A binder for this site on Mb3439c, an HTH-type transcriptional regulator from Mycobacterium bovis, faced two chemical demands. Helices rich in leucine and valine offered nonpolar surface to cover, while the polar and charged groups among them needed partners to replace any water displaced.

Target sequence: MTTRPATDRRKMPTGREEVAAAILQAATDLFAERGPAATSIRDIAARSKVNHGLVFRHFGTKDQLVGAVLDHLGTKLTRLLHSEAPADIIERALDRHGRVLARALLDGYPVGQLQQRFPNVAELLDAVRPRYDSDLGARLAVAHALALQFGWRLFAPMLRSATGIDELTGDELRLSVNDAVARILEPH

Starting nanobody: QVQLVESGGGVVQPGRSLRLSCAASGFTLLIIYMGWYRQAPGKQRELVARIDNKDGETNYADSVKGRFTISRDNSKNTMYLQMNSLKPEDTAVYYCAARRYFPFFYFFTYWGQGTQVTVSS

This is the structural model for those sequences.
């Protein structure tokens, strides 16, 4: 019984797109695991099963690859935020994106110059600015809100321990931080 | 804090219309979308319609496409669901929801208390 188109030989999609996707996935996983500074192009090539010349061809420098990973994580998070995905799935994506971002910043990567597809500080300022009488007031409010959030992302275990709030659930803390950010961003 | 208060539910005959309203109050900056969900007895809550706060893009459940219209009045921080050609299977508690996302770090979904819609002869 001959059943089929025997030679649908194209097992692989276009090599360029599949190679780029494999590199991006490997880089994303390694950056989430160890951060960009502890991950070499060779590590990424090995994990994605491509030679490291292809990494450079698809993504350029490591700085550019860090930017592409952050854009990828942001795009994935945005898709999840606009979906019916369970909250824990969204939270894991948020945590992964935030940790890679924080590690890249601490390692000295120029993240603000590297990311092209996220709301940036300018977009946040545009949303806040109409609520303030002065431009400086709006800029300071945004800066304070960002500083608070980075502080919690980077130092939550220390902050919780030092202030005796280890008993709060993650959800309770997130609500508290969300309320604090909102208060900082509201003019008075 | 964001508070969401629904209104406009009631009992109607099949084929009639209702308009639900959801008034949002409190700090509404960075709400990325608002939406209507419903839960019939013995069923899980399901998305009915949602509207993106930035560009106004809408999404509808297949079961309500062409009959329901979501809209928003930004000047009143109020979202609406116009429900036309109502059917008995539309009977449910309808909930307003709003999702806040502060880029990079936090999201939270606020829910209203729900309003009953009953479609029966």
């Amino acid at each position: 019984m001959t059943t089929r188109p025997a030679t649908d030989r194209r097992k692989m999609p276009t090599g360029r797109e599949e190679v780029a996707a494999a590199i991006l996935q490997a880089a994303t996983d390694l950056f989430a695991e160890r951060g960009p500074a502890a991950t070499s192009i060779r590590d990424i090539a090995a994990r994605s099963k491509v030679n490291h010349g292809l990494v450079f061809r698809h993504f350029g420098t490591k700085d550019q690859l860090v930017g592409a990973v952050l854009d990828h994580l942001g795009t994935k998070l945005t898709r999840l935020l606009h979906s019916e995905a369970p909250a824990d799935i969204i939270e894991r994506a948020l945590d992964r994106h935030g940790r890679v971002l924080a590690r890249a910043l601490l390692d000295g990567y120029p993240v603000g110059q590297l990311q092209q597809r996220f709301p940036n500080v300018a977009e946040l300022l545009d949303a806040v600015r109409p609520r303030y009488d002065s431009d400086l007031g709006a800029r300071l409010a945004v800066a304070h809100a960002l500083a608070l959030q980075f502080g919690w992302r980077l130092f939550a275990p220390m902050l919780r321990s030092a202030t005796g709030i280890d008993e709060l659930t993650g959800d309770e803390l997130r609500l508290s931080v969300n309320d604090a950010v909102a208060r900082i961003l509201e003019p008075h | 804090q964001v508070q969401l208060v629904e209104s406009g539910g009631g009992v109607v005959q099949p084929g009639r219309s209702l308009r639900l309203s959801c008034a949002a109050s409190g700090f509404t900056l960075l709400i990325i979308y608002m939406g209507w969900y419903r839960q019939a007895p013995g069923k899980q809550r399901e998305l009915v319609a949602r509207i993106d706060n930035k560009d106004g893009e809408t999404n509808y459940a297949d079961s309500v496409k062409g009959r329901f219209t979501i809209s928003r009045d930004n000047s009143k921080n109020t979202m609406y669901l116009q429900m036309n050609s109502l059917k008995p299977e539309d009977t449910a508690v309808y909930y307003c929801a709003a999702r806040r996302y502060f880029p990079f770090f936090y999201f939270f979904t606020y829910w209203g208390q729900g309003t009953q819609v009953t479609v029966s002869s």

All structures were computer models, and effects on binding were predicted from their interfaces, not measured.

## Mutant 1: position 33

With phenylalanine in place of the binder's Tyr33, predicted recognition of the target was better. Both rings lay against target His82, suggesting that the hydroxyl of this CDR1 residue was dispensable, although the unchanged contact did not explain the gain. This mutant became the incumbent, the design on which further mutations were made.

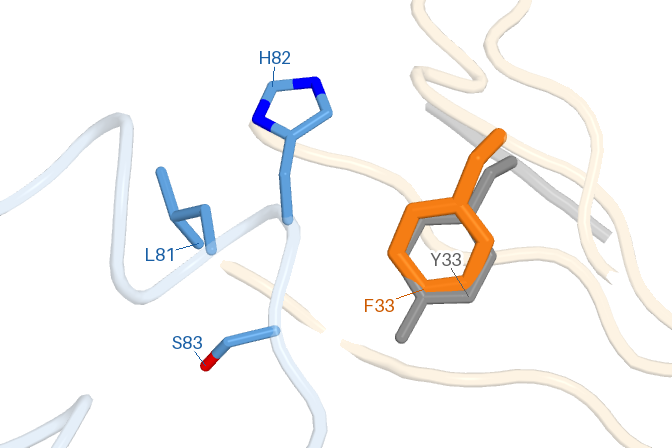
Phenylalanine (orange) in place of Tyr33 (gray), beside target Leu81, His82 and Ser83 (blue). Dashes in these pictures mark polar contacts in a single prediction; a bond that most other predictions lack is treated as absent in the text.

## Mutant 2: positions 27, 103, 104 and 106

Once glutamine stood in place of Phe27, valine of Pro103, methionine of Phe104 and lysine of Tyr106, the binder was expected to grip far more loosely than the incumbent. Phe27 had covered target Leu185, Phe104 target Leu101 and Leu146, and Tyr106 a patch including target Arg174. No reliable pose emerged. Lost aromatic surface, or a positive charge near arginine, may have been responsible.

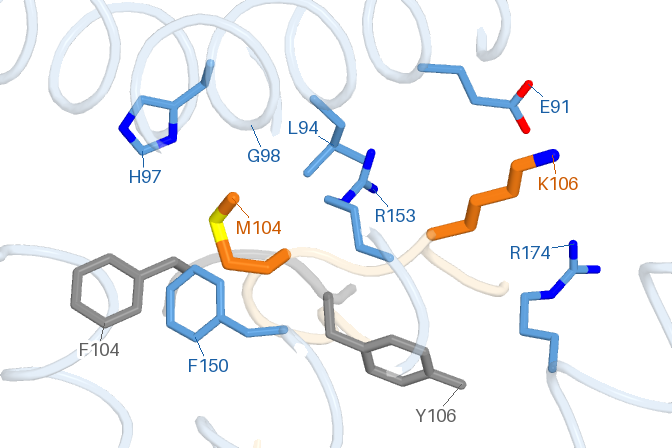
Methionine in place of Phe104 and lysine of Tyr106, with target His97, Phe150, Arg153 and Arg174.

## Mutant 3: positions 52, 102, 105 and 107

After glutamate was put in place of Asp52, tyrosine of Phe102, serine of Phe105 and valine of Phe107, modelled binding was tighter. In CDR2, the longer Glu52 hydrogen-bonded to target His82, which aspartate had only grazed. In CDR3, Tyr102 gained a hydrogen bond to target Gln149. Ser105 surrendered the ring's packing but kept the backbone bond to target Arg153, while Val107 stayed against target Ile90 and bonded through its backbone to Glu91. Better polar pairing plausibly helped, though no mutation was isolated. All four were carried forward.

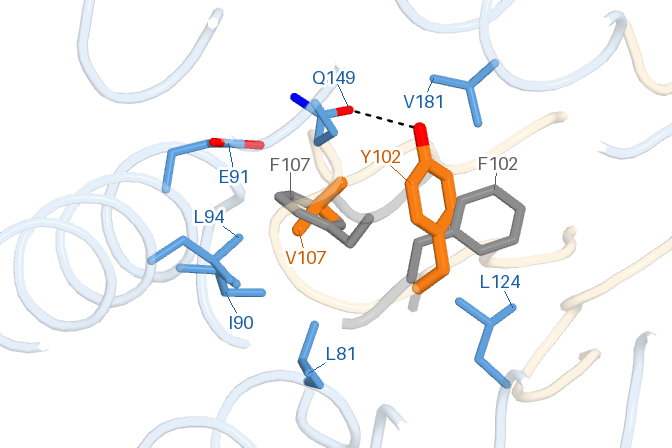
Tyrosine in place of Phe102 and valine of Phe107, with target Ile90, Glu91, Leu124 and Gln149.

## Mutant 4: positions 99, 106 and 108

With phenylalanine in place of Arg99, glutamate of Tyr106 and glutamine of Phe108, computed affinity was greatly reduced. Arg99 had hydrogen-bonded to the target backbone at Leu81 and Ser83, as a phenyl ring cannot, and both original aromatics had touched target Arg174. The mutant could not be placed with confidence, so its contacts remained unknown.

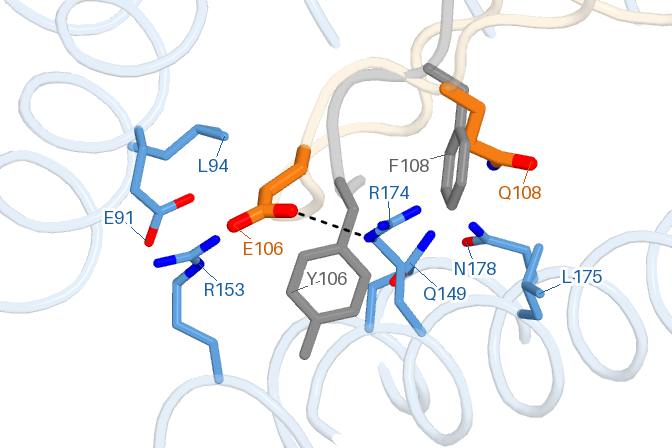
Glutamate in place of Tyr106 and glutamine of Phe108, with target Arg153, Arg174 and Leu175.

## Mutant 5: position 101

Putting isoleucine in place of Tyr101 was predicted to make binding much weaker. The CDR3 tyrosine had spanned target Leu81 and Leu94, whereas isoleucine reached only Leu81. The binder's Arg50 also lost its bond to the backbone of target His82, and Tyr37 its packing against target Glu84, so the penalty may have reflected a wider shift.

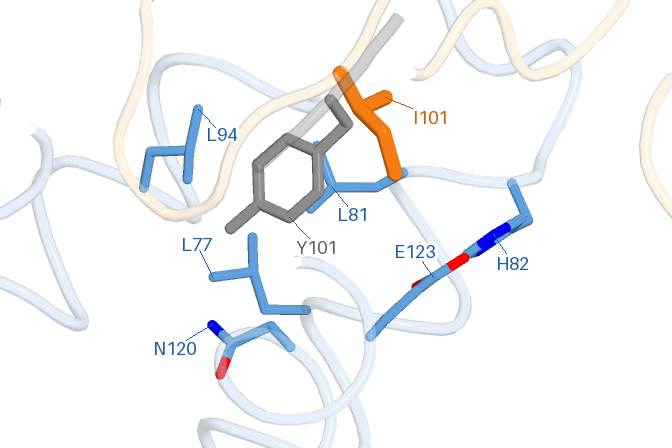
Isoleucine in place of Tyr101, with target Leu81, His82 and Leu94.

## Mutant 6: positions 99, 104 and 106

With phenylalanine in place of Arg99 and leucine in place of both Phe104 and Tyr106, predicted recognition was far poorer. Phe104 had rested on target Leu101 and Phe150, and Tyr106 on a broad patch including target Arg153 and Arg174. No dependable pose was found. Hydrophobicity alone apparently could not replace those flat rings together with the hydrogen bonds of Arg99.

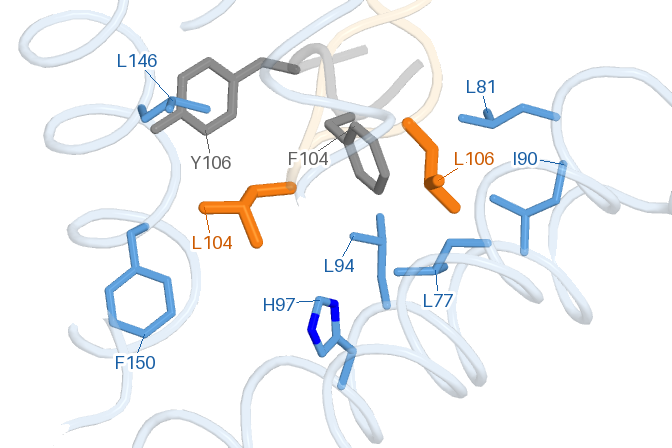
Leucine in place of Phe104 and Tyr106, with the old binder laid onto the new pose near target Leu94, His97 and Phe150.

## Mutant 7: positions 30, 103 and 109

Once glycine stood in place of both Leu30 and Pro103, and asparagine in place of Thr109, the binder was expected to grip more tightly than the incumbent. Both glycines gave up packing against target Leu124, and Asn109 merely brushed target Ala87. Elsewhere, Arg99 gained a bond to the backbone of target Ala85, and Tyr102 switched its hydrogen bond from target Gln149 to Asn178. Added flexibility may have let the loops settle. This mutant became the incumbent.

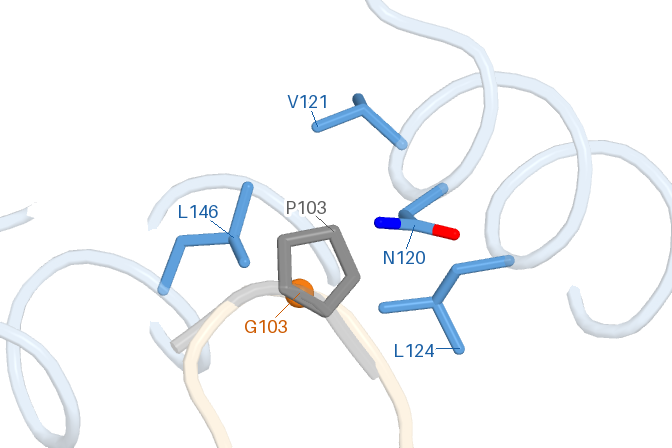
Glycine in place of Pro103, with target Asn120, Val121, Leu124 and Leu146.

## Mutant 8: position 101

After isoleucine was put in place of Tyr101 in this new incumbent, modelled binding was about as before. This time it reached both target Leu81 and Leu94, losing only the tyrosine's contact with Asn120. Its cost thus seemed to depend on the surrounding loops. The mutation was not retained.

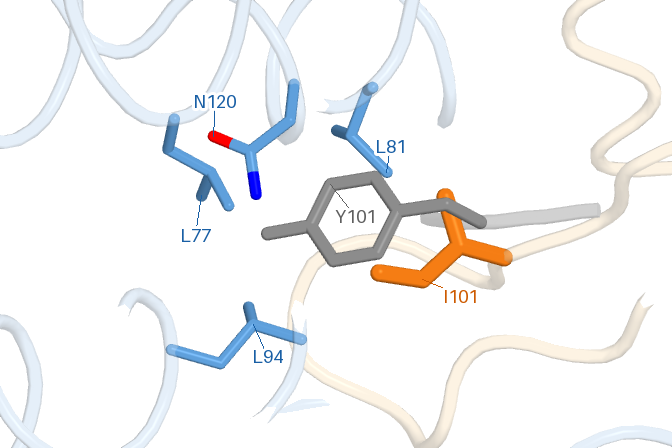
Isoleucine in place of Tyr101, with target Leu81, Leu94 and Asn120.

## Mutant 9: positions 52, 101, 103 and 105

With tyrosine in place of both Glu52 and Ser105, isoleucine of Tyr101 and valine of Gly103, computed affinity was sharply reduced. Glu52 had bonded to target His82 and Ser105 to target Arg153, but the new pose was too uncertain to interpret. Since isoleucine alone had been tolerated, the other mutations or their combination probably bore the cost.

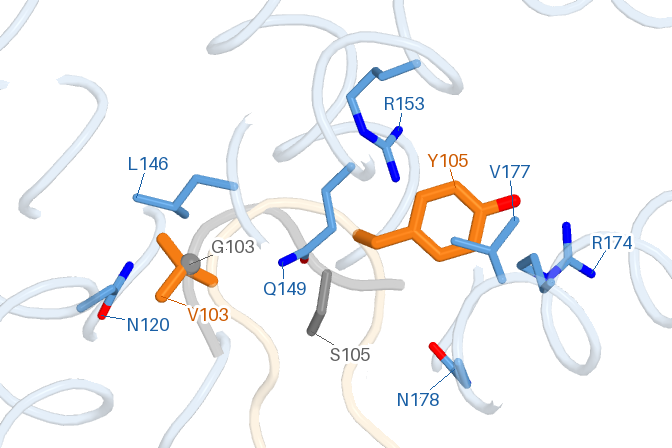
Tyrosine in place of Ser105 and valine of Gly103, with target Asn120, Gln149 and Arg153.

## Mutant 10: positions 33, 52, 101 and 105

Putting tyrosine in place of Phe33, aspartate of Glu52, glycine of Tyr101 and methionine of Ser105 was predicted to weaken binding. Tyr33 and Asp52 both engaged target His82, and Met105 added packing against target Asn178 and Val181. Gly101, however, lost target Leu94 and scarcely reached Leu81, which perhaps outweighed the additions.

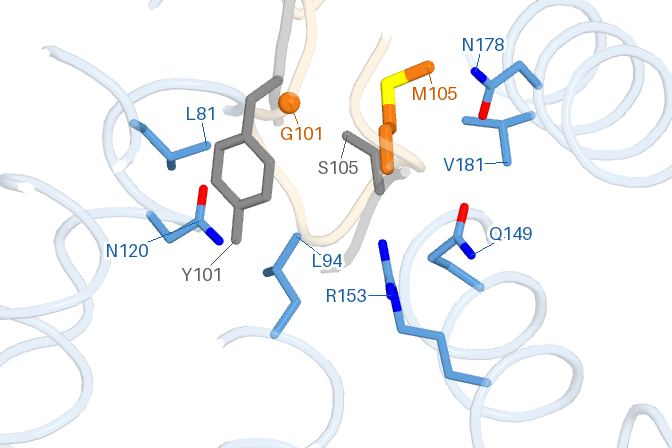
Methionine in place of Ser105 and glycine of Tyr101, with target Leu81, Leu94, Asn178 and Val181.

## Mutant 11: position 106

With glutamine in place of Tyr106, predicted recognition was slightly poorer. The ring had touched target Gln149, Arg153, Arg174 and Val177, of which glutamine kept only Arg174. An aromatic face can lie along arginine side chains, and probably suited this patch better than a flexible amide.

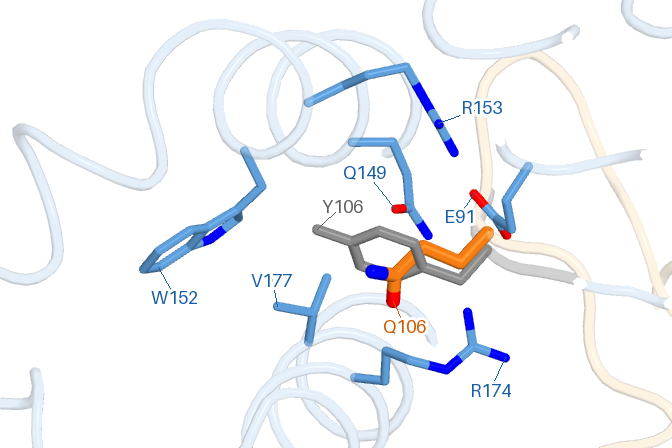
Glutamine in place of Tyr106, with target Gln149, Arg153, Arg174 and Val177.

## Mutant 12: positions 54, 101 and 108

Once serine stood in place of Lys54, asparagine of Tyr101 and threonine of Phe108, the binder was expected to grip about as tightly as the incumbent. The CDR2 salt bridge to target Glu123 vanished, Asn101 retained only target Leu81, and Thr108 traded packing for a hydrogen bond to target Asn178. New bonds from the binder's Thr28 to target Arg131 and Glu186 may have compensated. The incumbent stayed.

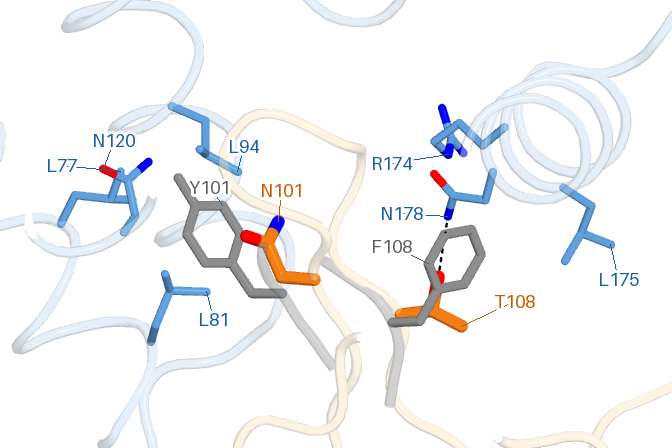
Asparagine in place of Tyr101 and threonine of Phe108, with target Leu81, Leu94 and Asn178.

## Mutant 13: positions 28, 100, 101 and 108

After isoleucine was put in place of Thr28, glutamine of Arg100, tryptophan of Tyr101 and threonine of Phe108, modelled binding was essentially unchanged. Position 28 made no lasting contact either way, and the larger Trp101 additionally reached target Leu77. Gln100 lost a hydrogen bond to target Asn178 while Thr108 gained one, possibly an even exchange. None was kept.

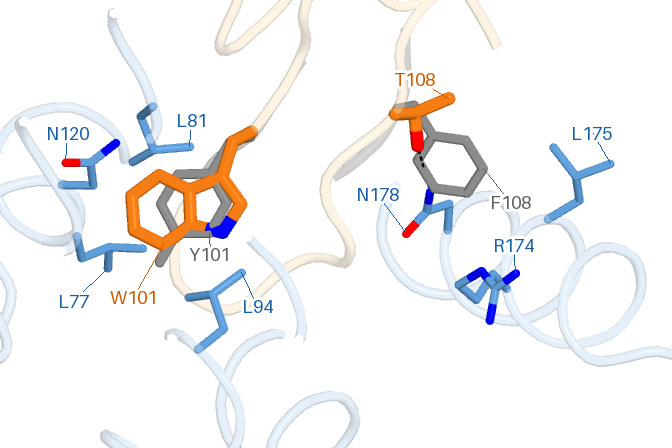
Tryptophan in place of Tyr101 and threonine of Phe108, with target Leu77, Leu81, Leu94 and Asn178.

## Mutant 14: positions 101, 102 and 103

With glycine in place of Tyr101 and phenylalanine in place of both Tyr102 and Gly103, computed affinity was probably reduced. Phe103 found new packing that included target Leu77, His97 and Phe118. However, Gly101 left target Leu81 and Leu94, and Phe102 lost the hydrogen bond to target Asn178, losses that may have exceeded the gain.

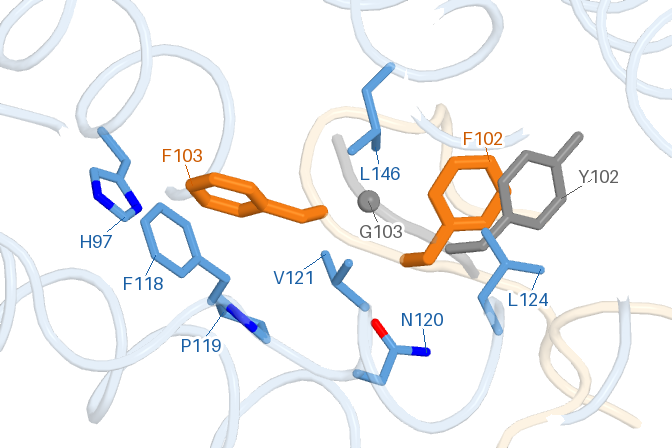
Phenylalanine in place of Gly103 and Tyr102, with target His97, Phe118, Asn120 and Leu124.

## What the target favored

Mutant 7 was the best design overall, with a confidently modelled interface and far better predicted binding than the start. It carried Gly30, Phe33, Glu52, Tyr102, Gly103, Ser105, Val107 and Asn109.

Final sequence: QVQLVESGGGVVQPGRSLRLSCAASGFTLGIIFMGWYRQAPGKQRELVARIENKDGETNYADSVKGRFTISRDNSKNTMYLQMNSLKPEDTAVYYCAARRYYGFSYVFNYWGQGTQVTVSS

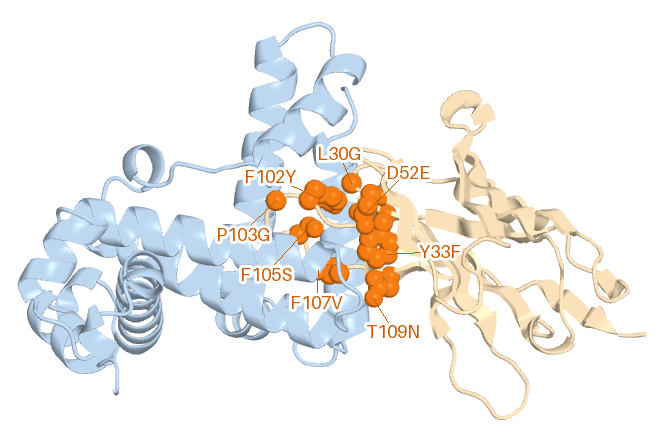
The final complex, with the target pale blue, the binder pale orange and the changed side chains as orange spheres.

The predictions favored a CDR3 that combined aromatic cover with polar anchors. Tyr102 lay on target Leu124, Val181 and Leu185, Phe104 on target His97, Leu101 and Phe150, and Tyr106 against target Arg153 and Arg174. The binder's Arg50 and Arg99 bonded to the target backbone between Leu81 and Ala85, and Glu52 to His82. Phenylalanine was preferred to tyrosine at binder position 33, and small residues served at 103, 105 and 107, though these were tested only in combination.

Binder position 101 accepted several side chains that reached target Leu81, depending on context, while Lys54, Arg100 and Phe108 appeared replaceable. The predictions disfavored removing the ring at 106, along with combinations that put glycine at 101, enlarged Gly103, replaced Arg99 with phenylalanine or stripped the ring from 104.